User: The target is an ABM domain-containing protein from Nectriaceae.

Target sequence: MPVTEFALLQLKPVYSKADFIEILRESLAIQDQWVREHQPHLLQDKPYDKLSAFYVQISDSPCLLINATWDTPEGHGEWLQSAENKSVFAKLAEYVADVSDSVVVFHMEPAAGSEAELRGDIFTQELSFSVCRISVNASQKESLLEKYRSIEAQARIANPNSRVWAGWRIEKDGDAEELVIFWSQGVLDTQLDGLLSIPDAEHELRQFQNVE

Starting binder sequence: MNKKELKEIYKEFLADDYDDPTDEQLEVLAAILGIKKTDDGMYYYDDEEYTREEFKKEFKKHQHPFRVRFRIVFSARGFSPDDDDDDDFRRRR

The two are predicted to dock like this:
Amino acid sequence: MPVTEFALLQLKPVYSKADFIEILRESLAIQDQWVREHQPHLLQDKPYDKLSAFYVQISDSPCLLINATWDTPEGHGEWLQSAENKSVFAKLAEYVADVSDSVVVFHMEPAAGSEAELRGDIFTQELSFSVCRISVNASQKESLLEKYRSIEAQARIANPNSRVWAGWRIEKDGDAEELVIFWSQGVLDTQLDGLLSIPDAEHELRQFQNVE
Amino acid sequence: MNKKELKEIYKEFLADDYDDPTDEQLEVLAAILGIKKTDDGMYYYDDEEYTREEFKKEFKKHQHPFRVRFRIVFSARGFSPDDDDDDDFRRRR
């Protein structure tokens, strides 16, 4: 079953955005070549899309968000250990903050009611979009899902073209469950309070834009 | 190497007061980063062969990129630097 990569990298507070974008473009080209050689089926029937999409957080202390679809977490691991990834990352790492929690990488499976996988290009035409990570105890997983589905249904009634997607983090850390929700600007804004007020839940809310 | 041992190496390597890796840590770091060790005990990196001591100098020279790449590889495997045995659901990432 395909999985969606969620990679969140804290950027240094000061950097050349123009130079960074050039490195991201080079990275995509190198990854595309590697995928064509080693996992060509991932690009099949995608005449113009790259495997990965890059987004930058709208913040004074921005993160880079990377989304990509892989067959398995292990398939993504093959790329992470390649010589090509090593060459790309020698340049990219200079933009990443040197703190212990500067990097979050995991994979997601679609939550019930979401599309099969989050495609990297789904939000590229948006001015901005939001991402919320919500961590709950495993006993609250079904309750969180039911709240999300209710809110998603309300959003689709109000605007049938709403872009909303949610996925469950696959890599478990103890008995916590993490739901990651993506939505177009303005779609869930008024309904979010119900999701963010769950007792003993933790959440992160970030806003992103396409890298151009 | 088991998951517990890898987690300890991960925590030690990311510590702010980290200095030089032990021989055992260097072996694990090199393996995780895809850096090959030749049959005669040299480290193959950037199309060059290095002795252990020469490679430790290269590692220090490029420490930031190596640490970032290490964080990425370990995070993708489900490790967290702040993970503990009590697994508080308030601990995320």

Model: All structures and binding outcomes here are predictions from modelled complexes, not measurements.

User: Is binding impaired by S75P, in the binder's fourth helix?

Model: Yes, it is predicted to be severely impaired. Binder Ser75 rests against target Val105 and hydrogen-bonds to its backbone, whereas the mutant has no reliable placement. Proline lacks the hydroxyl and tends to distort helices, and either could explain the loss.

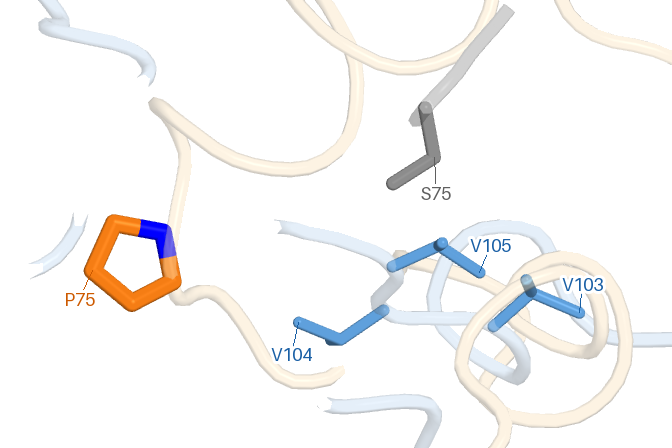
S75P overlaid on the earlier pose, with the old side chain gray, the new one orange and target Val103, Val104 and Val105 blue. In every panel, a dashed line is a polar contact in that particular model; the text follows the consensus of the predictions, so the two can differ.

User: Would the R91A mutant outcompete the starting design for the target?

Model: Plausibly not; they look evenly matched in the predictions. Neither arginine nor alanine at this binder loop position keeps steady contact with the target. A salt bridge from binder Arg71 to target Asp98 disappears at no evident cost. The starting design stays.

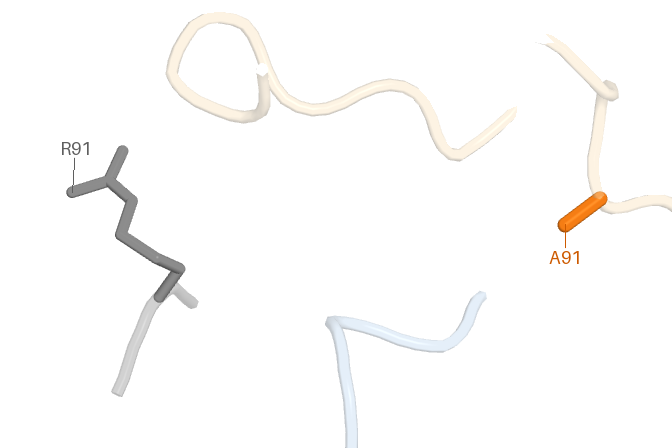
R91A, with the old binder overlaid on the new pose and no target residue close enough to draw.

User: If we swap in R69L, does the binder hold onto the target any differently?

Model: Yes, it is predicted to hold on better, so R69L is carried forward. In the fourth helix, binder Arg69 touches target Lys86 and Phe89 and hydrogen-bonds to the Leu80 backbone. Leucine keeps only the Phe89 contact, and probably suits that nonpolar ring better. Elsewhere, the backbones of binder Ala31 and Leu33 gain hydrogen bonds to target Gln81 and Lys86, and binder Pro65 meets target Ala90.

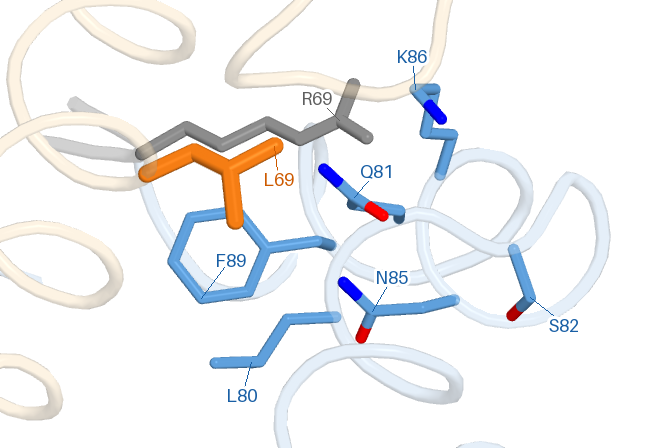
R69L beside target Leu80, Lys86 and Phe89.

User: Does L69D render the binder less effective at binding the target?

Model: Yes, far less effective, by prediction. Binder Leu69 lies against target Phe89, but with aspartate no dependable complex emerges. Burying a negative charge beside that ring is probably costly, and leucine stays.

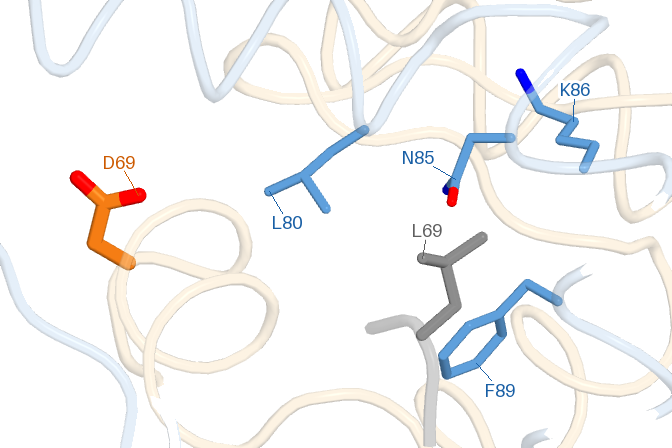
L69D overlaid on the earlier pose, near target Leu80, Asn85, Lys86 and Phe89.

User: Is binding impaired by R77K?

Model: No, predicted binding is preserved, though the binder shifts. Its fourth-helix Arg77 only grazes target Gln81, and lysine, also positive, only grazes target Glu171. The substitution is not kept.

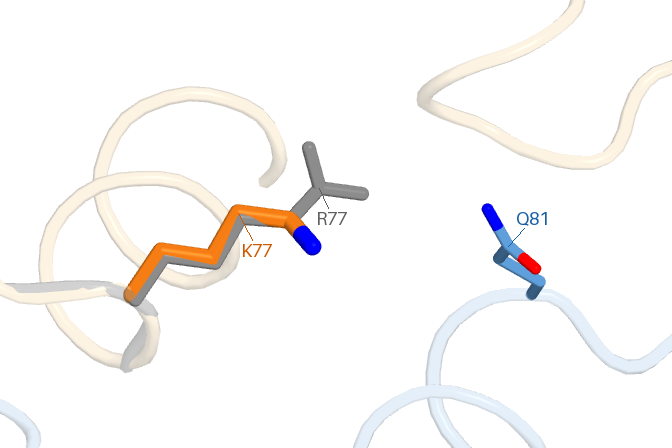
R77K beside target Gln81.

User: Would a mutant with F59Y and R93N outcompete the best design so far?

Model: Yes, the predictions suggest it would, and both substitutions are kept. Neither binder position, 59 in the third helix or 93 at the tail, steadily touches the target before or after, and binder Ala31 loses its hydrogen bond to target Gln81. The contacts do not explain the gain, and neither substitution can be credited alone.

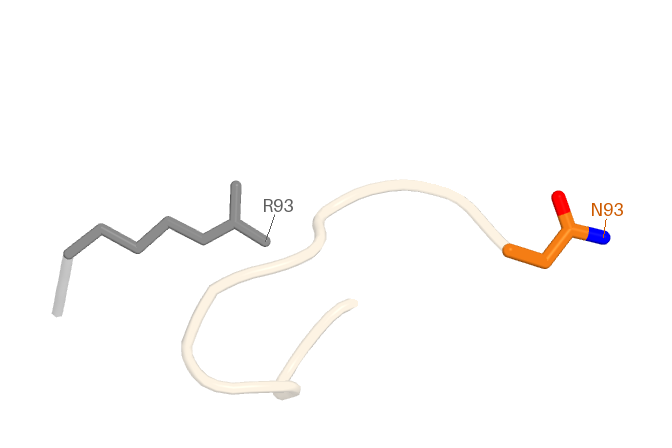
R93N, with the old binder overlaid on the new pose and no target residue within drawing range.

User: If we swap in S75V and A76Y, does the binder hold on any differently?

Model: Yes, it is predicted to lose hold badly, with no convincing bound arrangement. Binder Ser75 and Ala76 both sit against target Val105. Valine cannot make serine's side-chain hydrogen bond, and tyrosine may crowd the target strand, but their effects cannot be separated. Neither is kept.

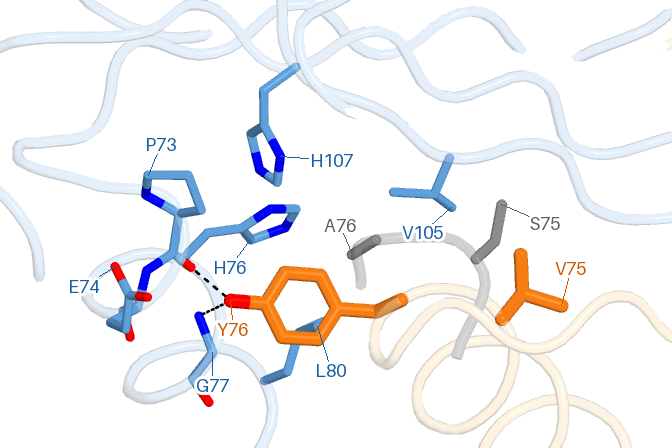
S75V and A76Y near target His76, Leu80, Val105 and His107.

User: Do L33I and L69N together render the binder less effective?

Model: Yes, predicted binding is far weaker, and the pair is dropped. Binder Leu33, in the second helix, hydrogen-bonds through its backbone to target Lys86, while binder Leu69 meets target Phe89. The mutant cannot be placed reliably. Polar asparagine may suit that ring poorly, though isoleucine could also contribute.

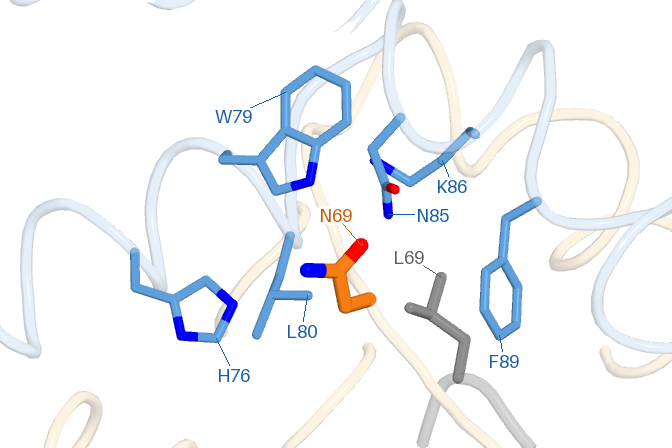
L69N overlaid on the earlier pose, near target Trp79, Leu80, Lys86 and Phe89.

User: Is binding impaired by S75R with P81A?

Model: Yes, modelled binding is impaired, so neither stays. Binder Arg75 trades serine's contact and hydrogen bond with target Val105 for equivalents with Val103, while loop residue 81 loses proline's contact with target Asp101. The binder shifts: its Pro65 reaches target Glu94, but its Ala76 leaves Val105 and its Arg71 loses the salt bridge to target Asp98. Arginine may be too long for serine's place.

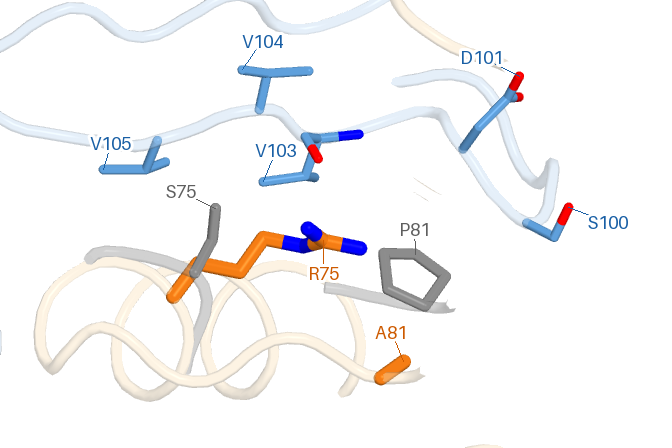
S75R and P81A near target Asp101, Val103 and Val105.

User: Would the V73I mutant outcompete the best design so far?

Model: Yes, it is expected to, and V73I is carried forward. Both side chains reach from the binder's fourth helix to target Leu80, and isoleucine's extra carbon may make that hydrophobic fit snugger. The gain comes despite losing the salt bridge between binder Arg71 and target Asp98.

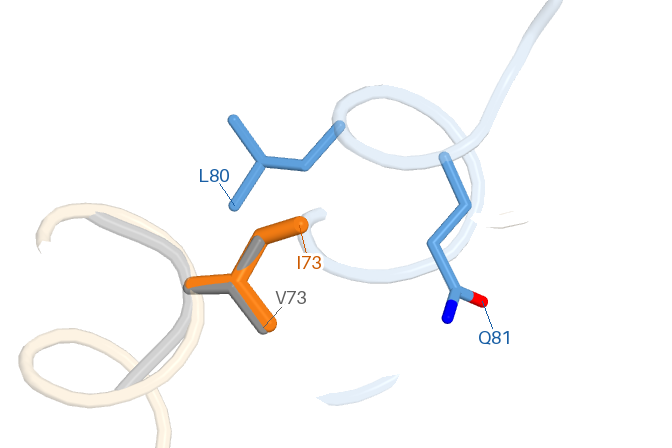
V73I beside target Leu80 and Gln81.

User: If we swap in P65A and R71K, does the binder hold on any differently?

Model: Not really; the predicted hold is about the same, and neither is adopted. In the binder's fourth helix, Ala65 keeps proline's contact with target Ala90 but loses Ala93. Binder Lys71 gives up arginine's contact with target Ser100, touches Val103, and hydrogen-bonds to Ser102 and the Val99 backbone. Gains and losses may cancel.

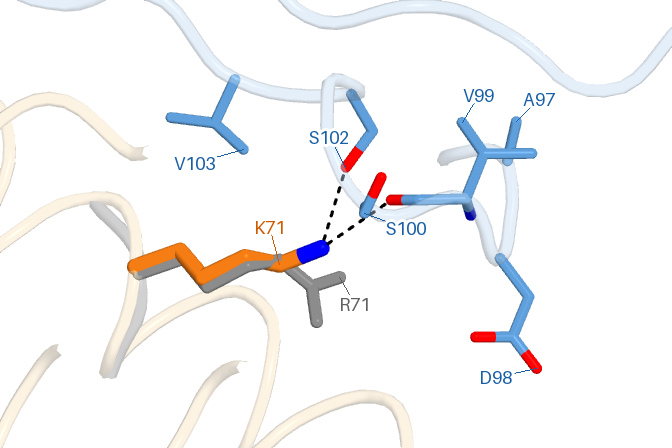
R71K near target Val99, Ser100, Ser102 and Val103.

User: Do R71L and A76W render the binder less effective?

Model: Yes, much less effective in the model, so both are discarded. Binder residue 71 moves from target Ser100 to Val103. Where binder Ala76 touches just target Val105, tryptophan reaches target Pro73, His76, Gly77, Leu80, His107 and Glu171, and its backbone bonds to that of Val105. Yet the binder shifts, and its Ile72, Ile73 and Ser75 lose their packing against target Leu9, Leu80 and Val105, respectively. The new contacts apparently cannot make up for the disturbed fit.

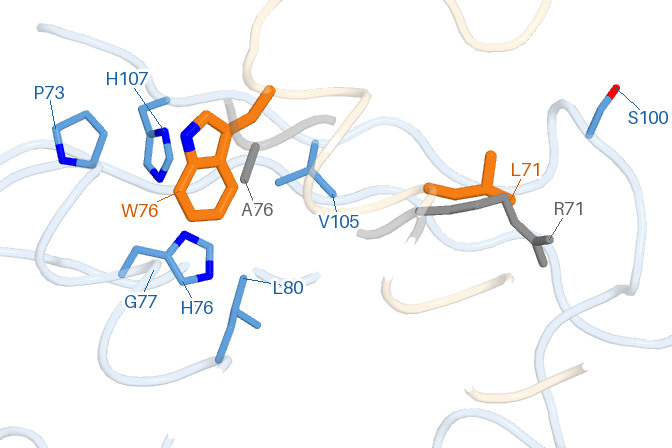
R71L and A76W near target His76, Leu80, Ser100, Val105 and His107.

User: Is binding impaired by V68I?

Model: No, computed binding is preserved. Either fourth-helix side chain nestles among target Phe89, Ala93 and Val96, suggesting room for an extra carbon. Binder Arg71 gains a hydrogen bond to the target's Val99 backbone, while binder Arg67 loses its salt bridge to target Asp98. Valine stays.

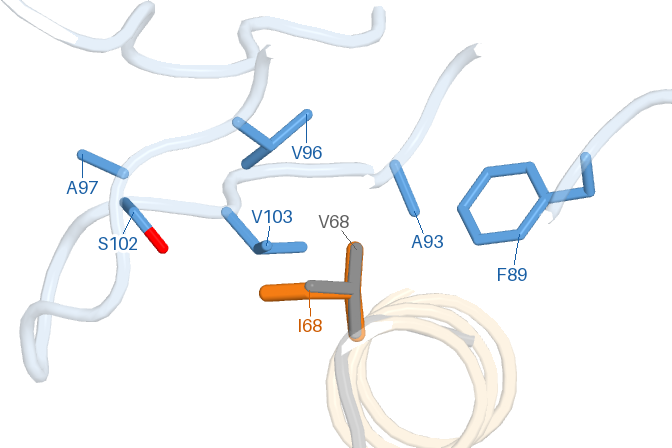
V68I among target Phe89, Ala93 and Val96.

User: Would the S75G mutant outcompete the best design so far?

Model: No, it is predicted to lose, so serine stays. Glycine gives up serine's hydrogen bond to target Val105 and only brushes that residue. The binder shifts, and its Ala76 also leaves Val105. The missing hydroxyl and a more flexible helix are both plausible causes.

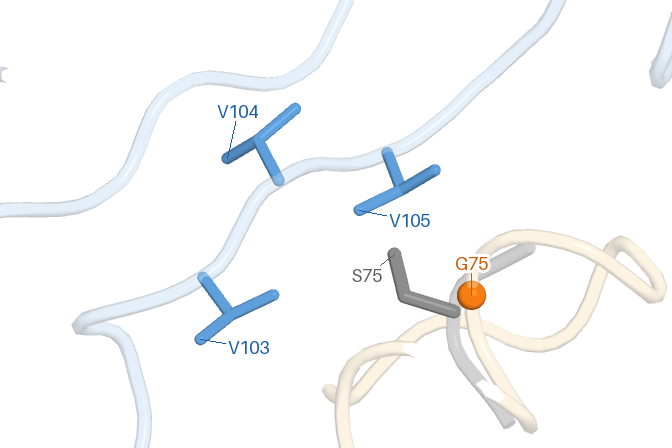
S75G beside target Val103, Val104 and Val105.

User: If we swap in L69H and R71Y, does the binder hold on any differently?

Model: Yes, its predicted hold weakens, and neither is kept. Binder His69 retains leucine's contact with target Phe89 and hydrogen-bonds to Asn85 and the Leu80 backbone, but loses Lys86. Binder Tyr71 adds target Val99 and Val103 to arginine's Ser100 contact. Binder His64 gains target Lys12, while binder Pro65 loses target Ala93. Added hydrogen bonds may not repay the loss of nonpolar leucine, although tyrosine could share responsibility.

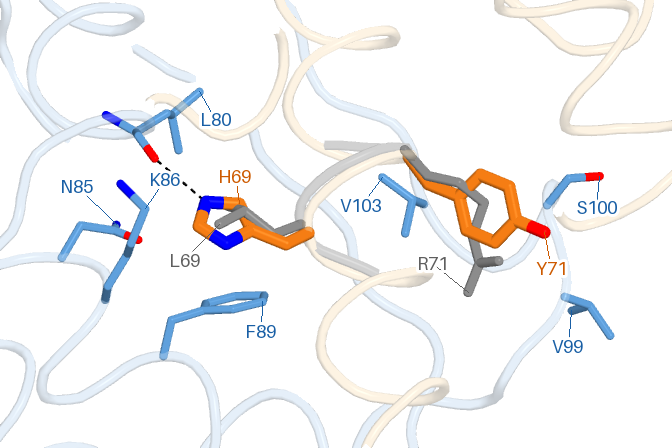
L69H and R71Y near target Leu80, Asn85, Phe89, Val99, Ser100 and Val103.

User: Does I32Q render the binder less effective?

Model: Yes, it is computed to be far less effective, and isoleucine stays. Both residues hydrogen-bond through their backbone to target Gln81, so that contact does not explain the loss. The pose shifts, perhaps because isoleucine helps hold the binder's second helix in place.

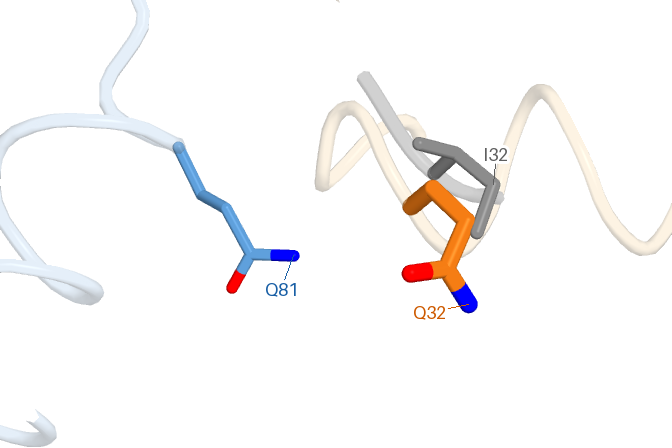
I32Q beside target Gln81.

User: Is binding impaired by R77F?

Model: Yes, it is predicted to be impaired, and arginine stays. Either side chain merely skims target Gln81, so the effect seems indirect: binder Arg67 loses its salt bridge to target Asp98, and binder Arg71 and Ala76 part from target Ser100 and Val105. Since lysine is tolerated, this position may prefer a flexible, charged residue.

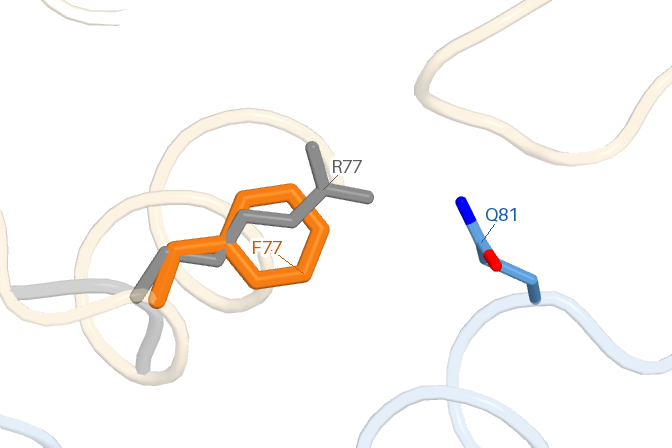
R77F beside target Gln81.

User: Would the R67M mutant outcompete the best design so far?

Model: No, it is expected to lose by a wide margin. Binder Arg67, in the fourth helix, forms a salt bridge with target Asp98, whereas neutral methionine finds no lasting partner. The binder shifts, and its Pro65 and Arg71 leave target Ala90 and Ser100. Arginine may help orient the helix, though V68I loses the same bridge without penalty, so the bridge alone is an incomplete explanation.

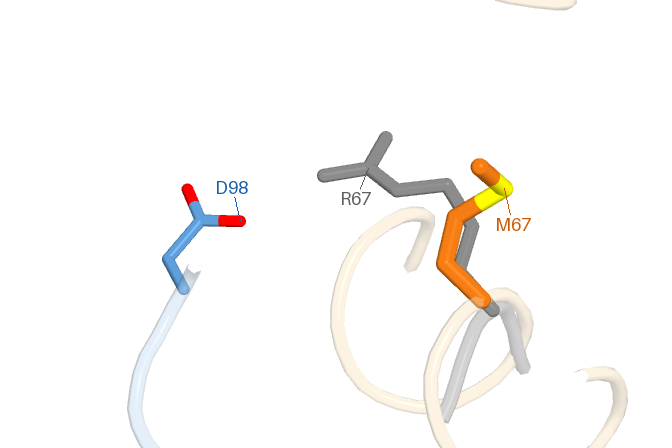
R67M beside target Asp98.

User: Which design is best overall?

Model: The one carrying F59Y, R69L, V73I and R93N. It is predicted to bind far better than the starting design, and its interface is modelled with confidence.

Final sequence: MNKKELKEIYKEFLADDYDDPTDEQLEVLAAILGIKKTDDGMYYYDDEEYTREEFKKEYKKHQHPFRVLFRIIFSARGFSPDDDDDDDFRRRN

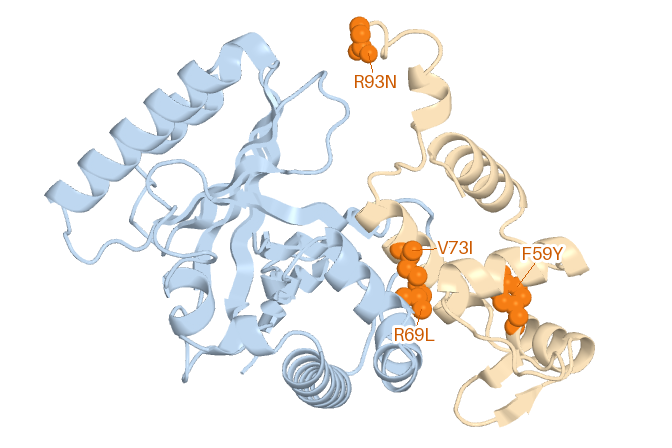
The final complex, with the target pale blue, the binder pale orange and the side chains that differ from the start as orange spheres.

User: What does this target want from a binder?

Model: The predictions favor a helix with an aliphatic face. Binder Val68, Leu69, Ile72 and Ile73 cover a hydrophobic target surface that includes Leu80, Phe89, Val96 and Val103. Leucine is the best residue tried at 69, isoleucine beats valine at 73, and either serves at 68. The role of Ile72 is inferred from contacts alone.

Beside target Val105, they favor small binder residues: Ser75 for its hydrogen bond, with Ala76 alongside. Toward the helix's other end, they favor binder Arg67 near target Asp98, while the untested binder His64 bonds to the target backbone at Ala93 and Val96. Binder Ile32 and a positive residue at 77 also look worth keeping, whereas the Arg71 salt bridge seems dispensable.

They disfavor aspartate at binder position 69, proline or glycine at 75, methionine at 67, glutamine at 32 and phenylalanine at 77. Asparagine or histidine at 69 and larger residues at 75 or 76 also look unpromising, though that evidence comes only from paired substitutions.